Swapping side chains in a minibinder against a Lactococcus DUF1934 protein

The target is a DUF1934 domain-containing protein from Lactococcus.

Target sequence: MEIIIRNRIVIDGQEEFIRETFEGDVKKLGNKIALYYKNAEEEKVLIKFDDKELSMTRYAEKPVVMRFHKGLPTHTLYEGLGRLEILTDGFHMNEELKHVKLKYRLAQNDIPIGEYRMRIDWKMS

Starting binder sequence: NERMRRVVIAVLVALEPFAPMELSVERKIDPKTGRPYYVLSFSFRSNDSDSDDDDGVTTQTLRFRVPIPQ

Here is the predicted structure of the unmutated complex.
């Protein structure tokens, strides 16, 4: 099973792009899809989603969790970084075509930090 | 430098599904304007098999410019 993650990042009008393919597994858990893989540092990553929300957990020494919700702001606490607000402006999941796409923005104290377009695809290798 | 802090935060969040990253900072002079700026380079290992289909472990680097106030 291949899991392909793309993220397009815009900060201060400067754009960068990240793409990586992982070998992993996909499972259906009730009404959610769960993707499991290891990153290049051998850390486990779990991505779970349905048609409204997505969560990402990276199992480092201290697990890191990010949440995205189609209709509600979410937040992330990184030690030393303070509270970050995530606004998800686009959320499209297609189980038949095997992708989920997010458009989101970060802010802190109402100051914009960055804009992102992330796409996750899963397929048989 | 608050602009640098915001760039670091933005990149850390973008890299969450990927590996941990290394940050380096280089001071440069824009040859057209003569003004100094920082280049922040974020490097991380990735399993990108897209181009050559080798063992798939490469280093990806993202770079952002941050102006130095004058």
């Amino acid at each position: 099973m291949e899991i392909i993650i793309r993220n397009r990042i815009v900060i201060d009008g400067q754009e960068e792009f990240i793409r990586e393919t992982f070998e992993g597994d996909v499972k259906k858990l009730g009404n959610k899809i769960a993707l499991y893989y290891k990153n290049a540092e051998e850390e486990k990553v779990l991505i779970k989603f349905d048609d409204k929300e997505l969560s990402m957990t990276r199992y480092a020494e201290k697990p890191v969790v990010m949440r995205f919700h189609k209709g509600l702001p979410t937040h992330t606490l990184y030690e030393g970084l303070g509270r970050l607000e995530i606004l998800t402006d686009g959320f499209h999941m297609n189980e038949e075509l095997k992708h989920v796409k997010l458009k989101y923005r970060l802010a802190q104290n109402d100051i914009p930090i960055g804009e992102y377009r992330m796409r996750i695809d899963w397929k048989m290798s | 430098n608050e602009r640098m802090r915001r760039v670091v935060i933005a990149v850390l969040v973008a890299l969450e599904p990927f590996a941990p990253m290394e940050l380096s900072v280089e001071r440069k002079i824009d040859p057209k304007t003569g003004r100094p700026y920082y280049v922040l380079s974020f490097s991380f290992r990735s399993n990108d098999s897209d181009s050559d289909d080798d063992d798939g472990v490469t280093t990806q680097t993202l770079r952002f410019r941050v102006p130095i106030p004058q």

Every structure and outcome here comes from a model's prediction, and none from an experiment.

What do p.Ala14Thr and p.Arg45Tyr do to the starting binder? Prediction: together they diminish binding. In the binder's helix, Thr14 still rests on target Ile9 and Tyr116 but lacks alanine's backbone hydrogen bond to Asn7. On the binder's second strand, neutral Tyr45 cannot replace arginine's salt bridge to target Glu41. Either loss could contribute.

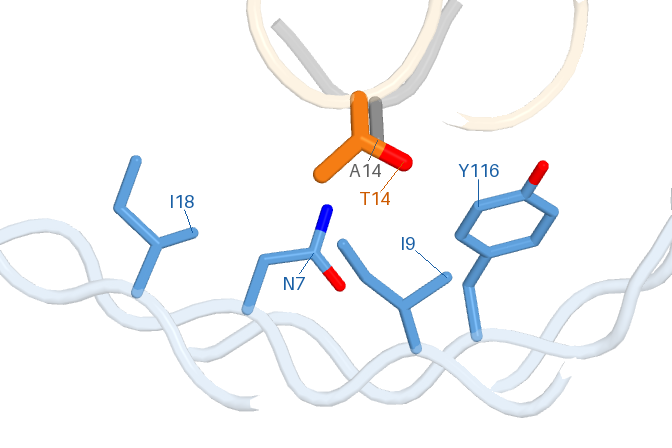
p.Ala14Thr near target Asn7, Ile9 and Tyr116, with the old side chain gray, the new one orange and target residues blue. Throughout, dashed lines are the polar contacts of just the one model drawn; some don't hold up in repeat predictions, and the text doesn't count them.

How does the binder take p.Pro17Leu with p.Arg65Asn? Prediction: affinity is far lower, and the model cannot settle on a bound arrangement. Binder Pro17, just past the helix, had nestled against target Ile5 and Met56, with a backbone hydrogen bond to Tyr37. Binder Arg65, on the third strand, had bonded through its backbone to target Gln14. Losing proline's rigid ring may unsettle the loop, though this step cannot separate the swaps.

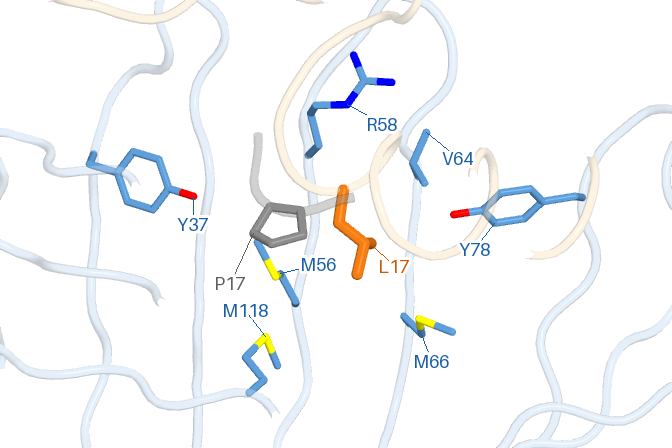
p.Pro17Leu, with target Tyr37, Met56, Arg58 and Met66 among the residues drawn.

What about p.Gln60Ile on the binder's third strand? Prediction: the swap diminishes binding. Gln60 hydrogen-bonds to the backbone of target Arg19, whereas isoleucine has no polar side-chain group and only grazes that residue.

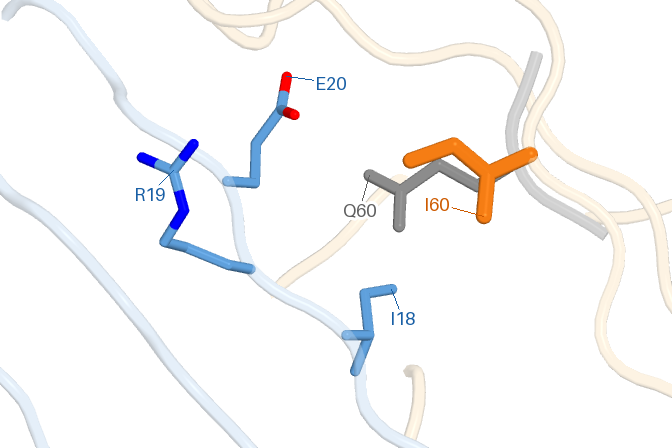
p.Gln60Ile beside target Ile18, Arg19 and Glu20.

And p.Gln60Tyr at the same position? Prediction: affinity is lower here too. Tyrosine keeps the bond to the backbone of target Arg19, so that bond alone cannot explain the preference for glutamine. Both replacements cost binder Glu16 its backbone hydrogen bond to target Arg58. Perhaps glutamine's slim, flexible shape lets the binder sit better.

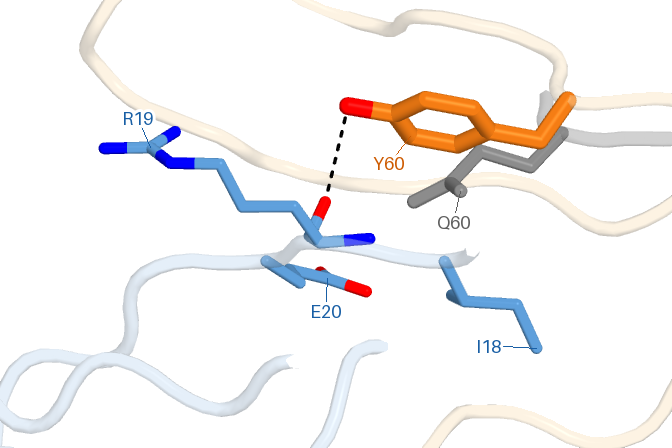
p.Gln60Tyr beside target Ile18, Arg19 and Glu20.

What does p.Ala14Val do in the helix? Prediction: binding is about the same, so the starting design remains the current lead. Like threonine, valine stays against target Ile9 and Tyr116 and drops the backbone bond to Asn7. That bond therefore looks dispensable, and the site seems to have room for a small branched side chain.

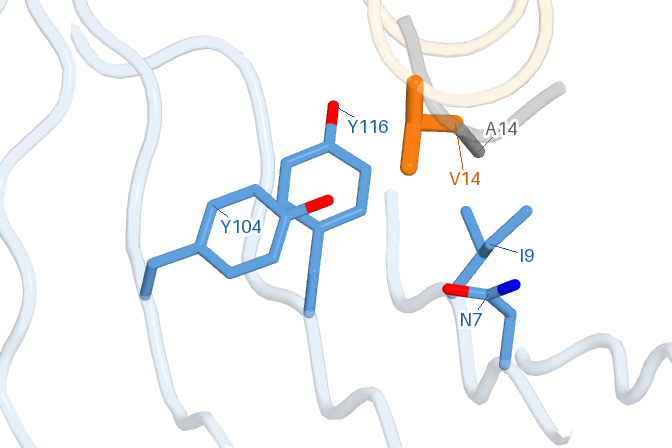
p.Ala14Val among target Asn7, Ile9, Tyr104 and Tyr116.

How does p.Arg5Tyr fare near the start of the helix? Prediction: affinity hardly moves. Binder Arg5 hydrogen-bonds to target Gln108 and the backbone of Leu81, while tyrosine merely brushes them. Such bonds may be worth little when water can take their place.

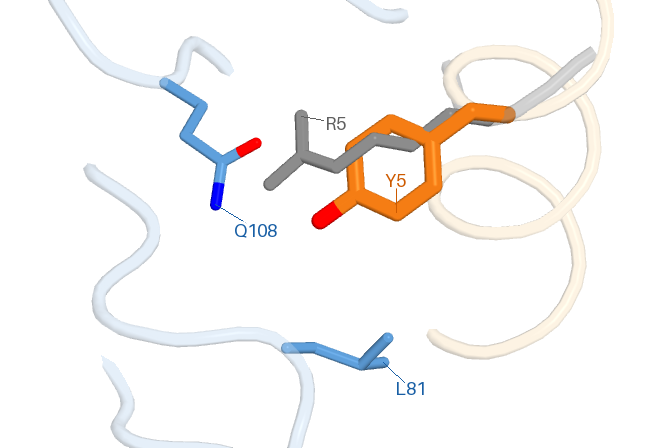
p.Arg5Tyr near target Leu81 and Gln108.

What comes of p.Ala10Tyr with p.Asp48Gln? Prediction: the pair diminishes binding. Binder Ala10 lies against target Ile11 and Ile113, its backbone bonded to Tyr116. Tyrosine keeps all this, spreads onto target Ile9, Val10, Gly114 and Tyr116, and bonds to the backbones of Val10 and Glu115. In a binder loop, Gln48 skims target Glu20, where aspartate had no lasting partner. The contacts do not explain the decline, and a larger footprint need not be a better one.

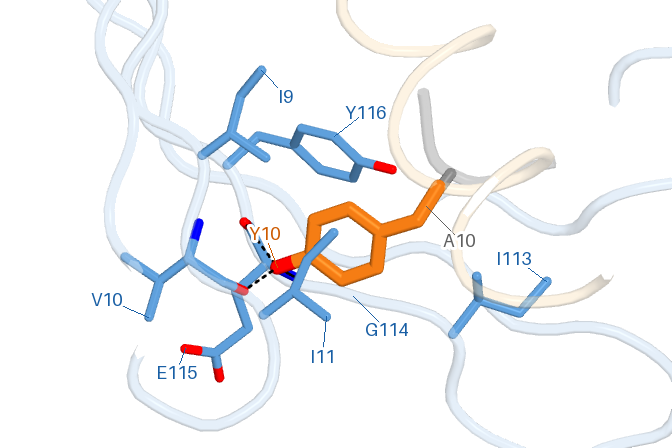
p.Ala10Tyr with target Ile9, Val10, Ile11, Ile113, Glu115 and Tyr116.

What happens with p.Leu12Val and p.Phe18Pro? Prediction: affinity is much lower, with no reliable placement on the target. Binder Leu12 had only fleeting contact with target Tyr78 and Leu81. Binder Phe18, in the loop after the helix, had lain against target Ile5, Ile18, Glu20 and Phe22, with a backbone bond to Asn39. Proline cannot fill that space and restricts the backbone, making it the likelier cause, though it is not tested alone.

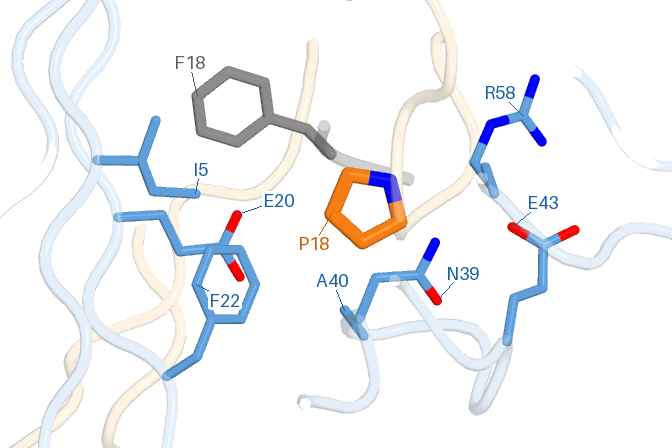
p.Phe18Pro laid onto the earlier design's pose, near target Ile5, Glu20, Phe22 and Asn39.

What is the effect of p.Arg5Met with p.Arg6Tyr? Prediction: binding is essentially unchanged. Binder Met5 gives up arginine's hydrogen bonds and finds no stable partner. Tyr6 extends its position's reach from target Ile111 to Ile113, while binder Ile9 loses touch with Ile113. One nonpolar contact may simply be replacing another.

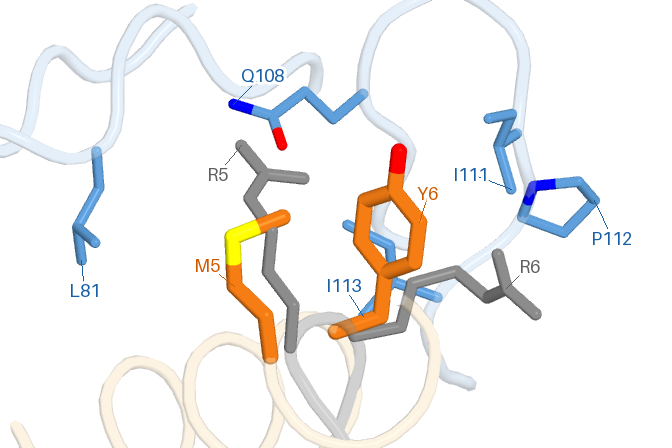
p.Arg5Met and p.Arg6Tyr near target Leu81, Gln108, Ile111 and Ile113.

How about p.Arg63Tyr on the third strand? Prediction: affinity stays about level. Both residues hydrogen-bond to target Glu16 through their backbone, which plausibly leaves the side chain free to vary. The binder's own Glu16 loses its backbone bond to target Arg58, so that loss is not always costly.

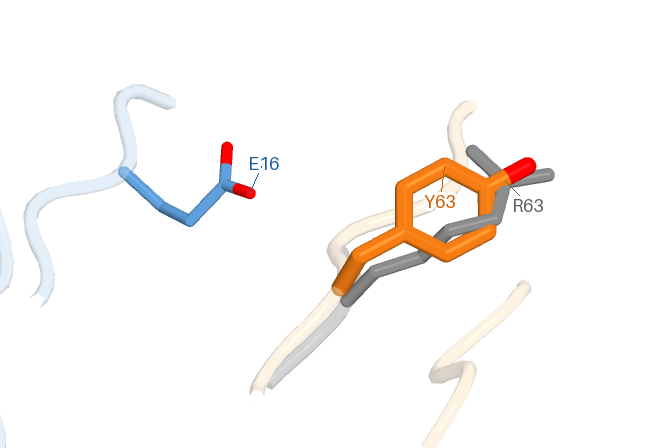
p.Arg63Tyr beside target Glu16.

What does p.Arg5Met do by itself? Prediction: there is no appreciable change in binding. The bonds to target Leu81 and Gln108 vanish and nothing replaces them. Along with the tyrosine result, this suggests binder Arg5 contributes little.

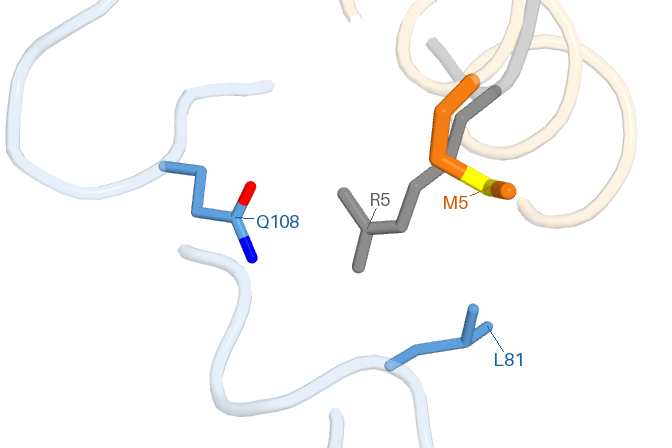
p.Arg5Met near target Leu81 and Gln108.

Where do p.Ser49Gly and p.Leu62Ile take the design? Prediction: they boost binding, and both enter the current lead. On the binder's third strand, Ile62 keeps leucine's contact with target Glu16 and also reaches Ile18. Isoleucine branches close to the backbone, a shape that suits strands. In the loop, Gly49 sheds serine's faint contact with target Thr21 and may add useful flexibility. The credit belongs to the pair.

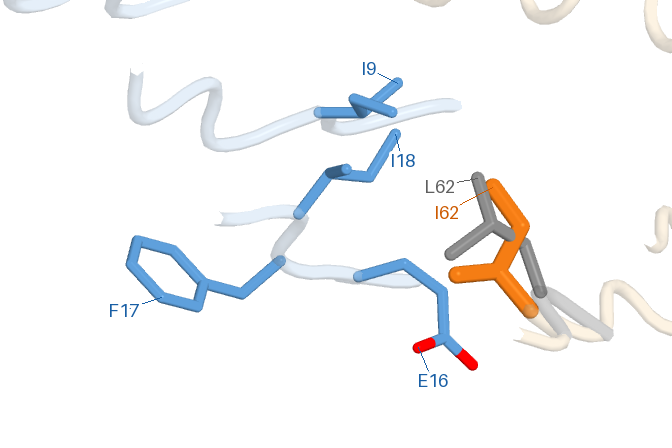
p.Leu62Ile with target Ile9, Glu16, Phe17 and Ile18.

What follows from p.Phe64Tyr? Prediction: affinity is far lower than the current lead's, and no convincing complex emerges. Binder Phe64, on the third strand, fits against target Ile9, Ile11, Gln14 and Glu16. Tyrosine adds only a hydroxyl, so a reasonable inference is that this partly greasy site has no room or hydrogen-bond partner for it.

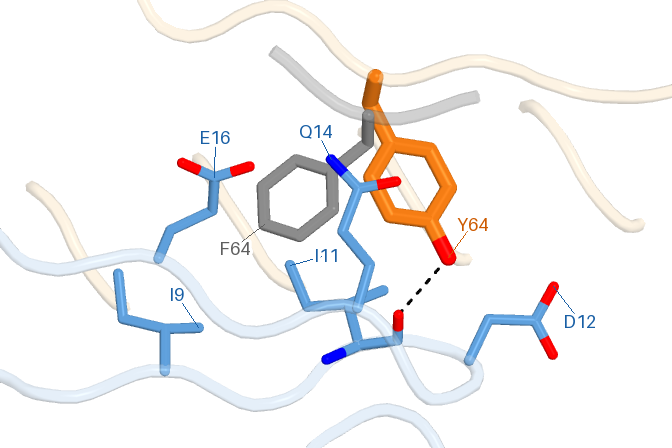
p.Phe64Tyr among target Ile9, Ile11, Gln14 and Glu16.

How does the helix respond to p.Leu12Lys? Prediction: the swap boosts binding and joins the current lead. Leucine only skimmed target Tyr78 and Leu81, while lysine settles against Leu81. Its long hydrocarbon stem can lie on a nonpolar neighbor and leave its charge in water, which may suit the rim of an interface.

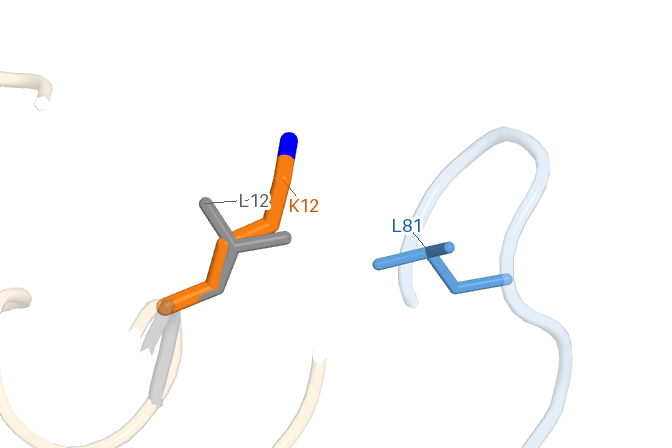
p.Leu12Lys beside target Leu81.

What do p.Arg6Gln and p.Pro17Arg bring? Prediction: affinity is lower. Binder Gln6 lets go of target Ile111 and only grazes Ile113. Arg17 keeps target Met56, gains Met66 and hydrogen-bonds to Tyr104, but loses proline's contacts with Ile5 and Tyr37. A charge among nonpolar residues may be costly, as may a looser loop, though Gln6 could share the responsibility.

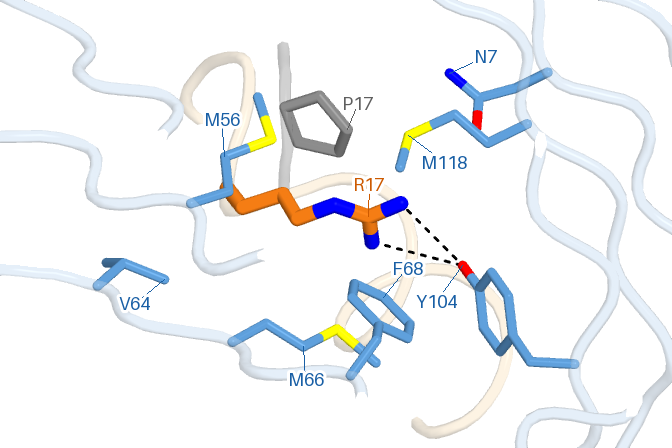
p.Pro17Arg with the old binder laid onto the new pose, near target Met56, Met66 and Tyr104.

What results from p.Val13Ile with p.Arg45Glu? Prediction: the combination sharply diminishes binding. In the helix, Ile13 keeps valine's contacts with target Met66, Tyr78 and Leu106 and adds Leu84. Binder Glu45 replaces the salt bridge to target Glu41 with two negative charges close together. Repulsion is the more obvious explanation, although crowding by isoleucine cannot be excluded.

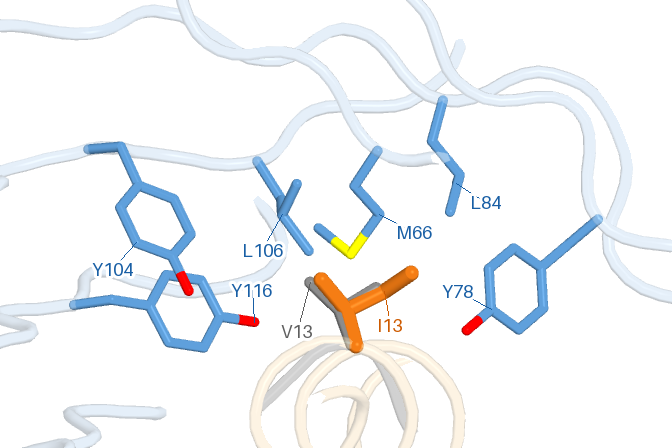
p.Val13Ile among target Met66, Tyr78, Leu84 and Leu106.

What does p.Arg65Lys change? Prediction: binding stays much as it was. Lysine preserves both the positive charge and the backbone hydrogen bond to target Gln14. As at binder position 63, the backbone appears to do the work.

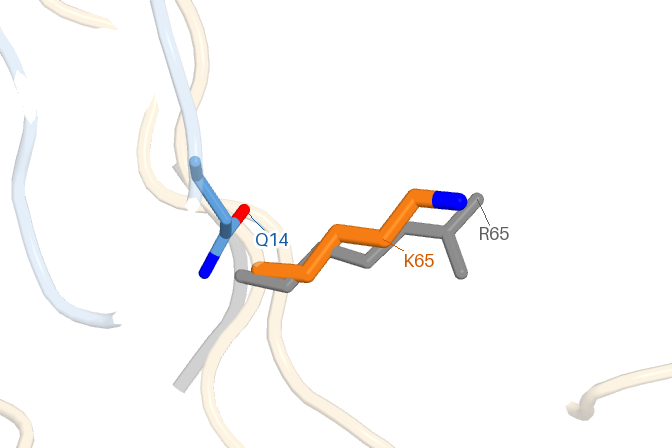
p.Arg65Lys beside target Gln14.

How does p.Met21Pro play out in the loop after the helix? Prediction: affinity is higher, and the current lead takes on Pro21. Neither residue holds any lasting contact with the target. Proline may stiffen the loop that presents binder Pro17 and Phe18, but the contacts do not establish a cause. Binder Arg5 regains a bond to the backbone of target Leu81, while Lys12 slips off that residue, so Lys12's contact there looks inessential.

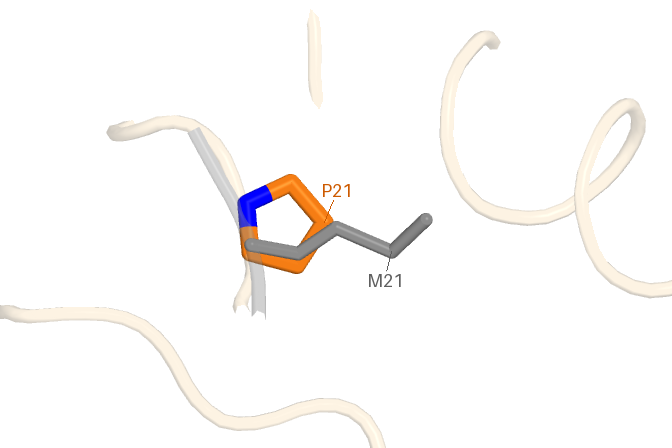
p.Met21Pro, with no target residue close enough to be drawn.

What about p.Glu16Tyr at the end of the binder's helix? Prediction: affinity is roughly unchanged, and the swap is not kept. Glutamate forms a salt bridge with target Arg58 and a hydrogen bond to Tyr78. Tyrosine gives these up but lies across target Met56, Thr57, Arg58, Val64, Met66 and Tyr78, bonding to the backbones of Arg58 and Val64. Broader packing seems to offset the lost charge pairing.

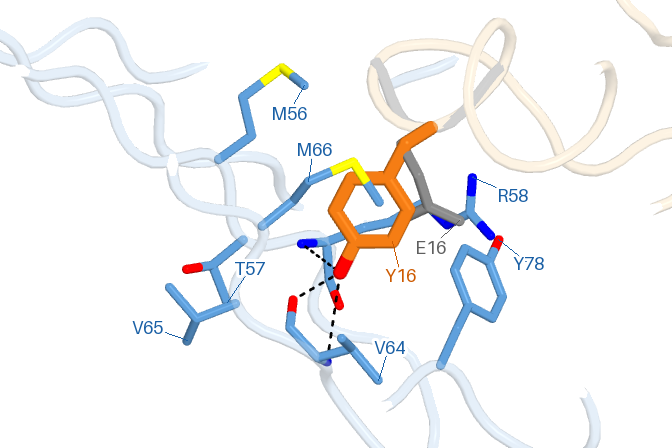
p.Glu16Tyr with target Met56, Arg58, Val64, Met66 and Tyr78.

The best design overall carries p.Leu12Lys, p.Met21Pro, p.Ser49Gly and p.Leu62Ile. Its predicted affinity is far higher than the starting binder's, and the model is confident in its interface.

Final binder sequence: NERMRRVVIAVKVALEPFAPPELSVERKIDPKTGRPYYVLSFSFRSNDGDSDDDDGVTTQTIRFRVPIPQ

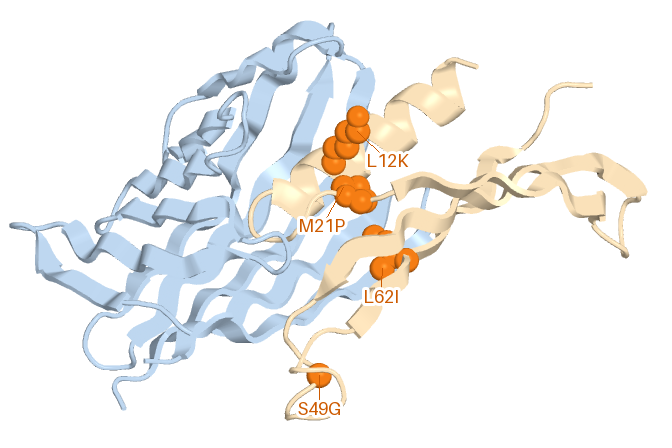
The whole final complex, with the target pale blue, the binder pale orange and side chains that differ from the start as orange spheres.

So what does this target want? The predictions favor a helix that lays small and medium nonpolar side chains on the target's strands. Binder Ile9, Ala10, Val13 and Ala14 cover target Ile9, Ile11, Met66, Leu81, Leu84, Leu106, Ile113 and Tyr116, and valine also serves at position 14. Just beyond the helix, they favor keeping rigid Pro17 and aromatic Phe18 over target Ile5, though both were changed only in paired swaps.

Along the binder's third strand, the predictions favor glutamine at 60, isoleucine at 62 (introduced with Gly49) and phenylalanine at 64, with backbone bonds from 63 and 65 to target Glu16 and Gln14. Binder position 45 appears to want a positive charge facing target Glu41, while position 16 accepts glutamate or tyrosine against target Arg58. Lysine at 12 and proline at 21 each raise predicted affinity with little or no direct contact, and positions 5 and 63 tolerate quite different side chains.

The clearest things to avoid, by these predictions, are tyrosine at binder position 64 and isoleucine or tyrosine at 60. The paired swaps also caution against a negative charge at 45, a bulky ring at 10, and replacing Pro17 or Phe18.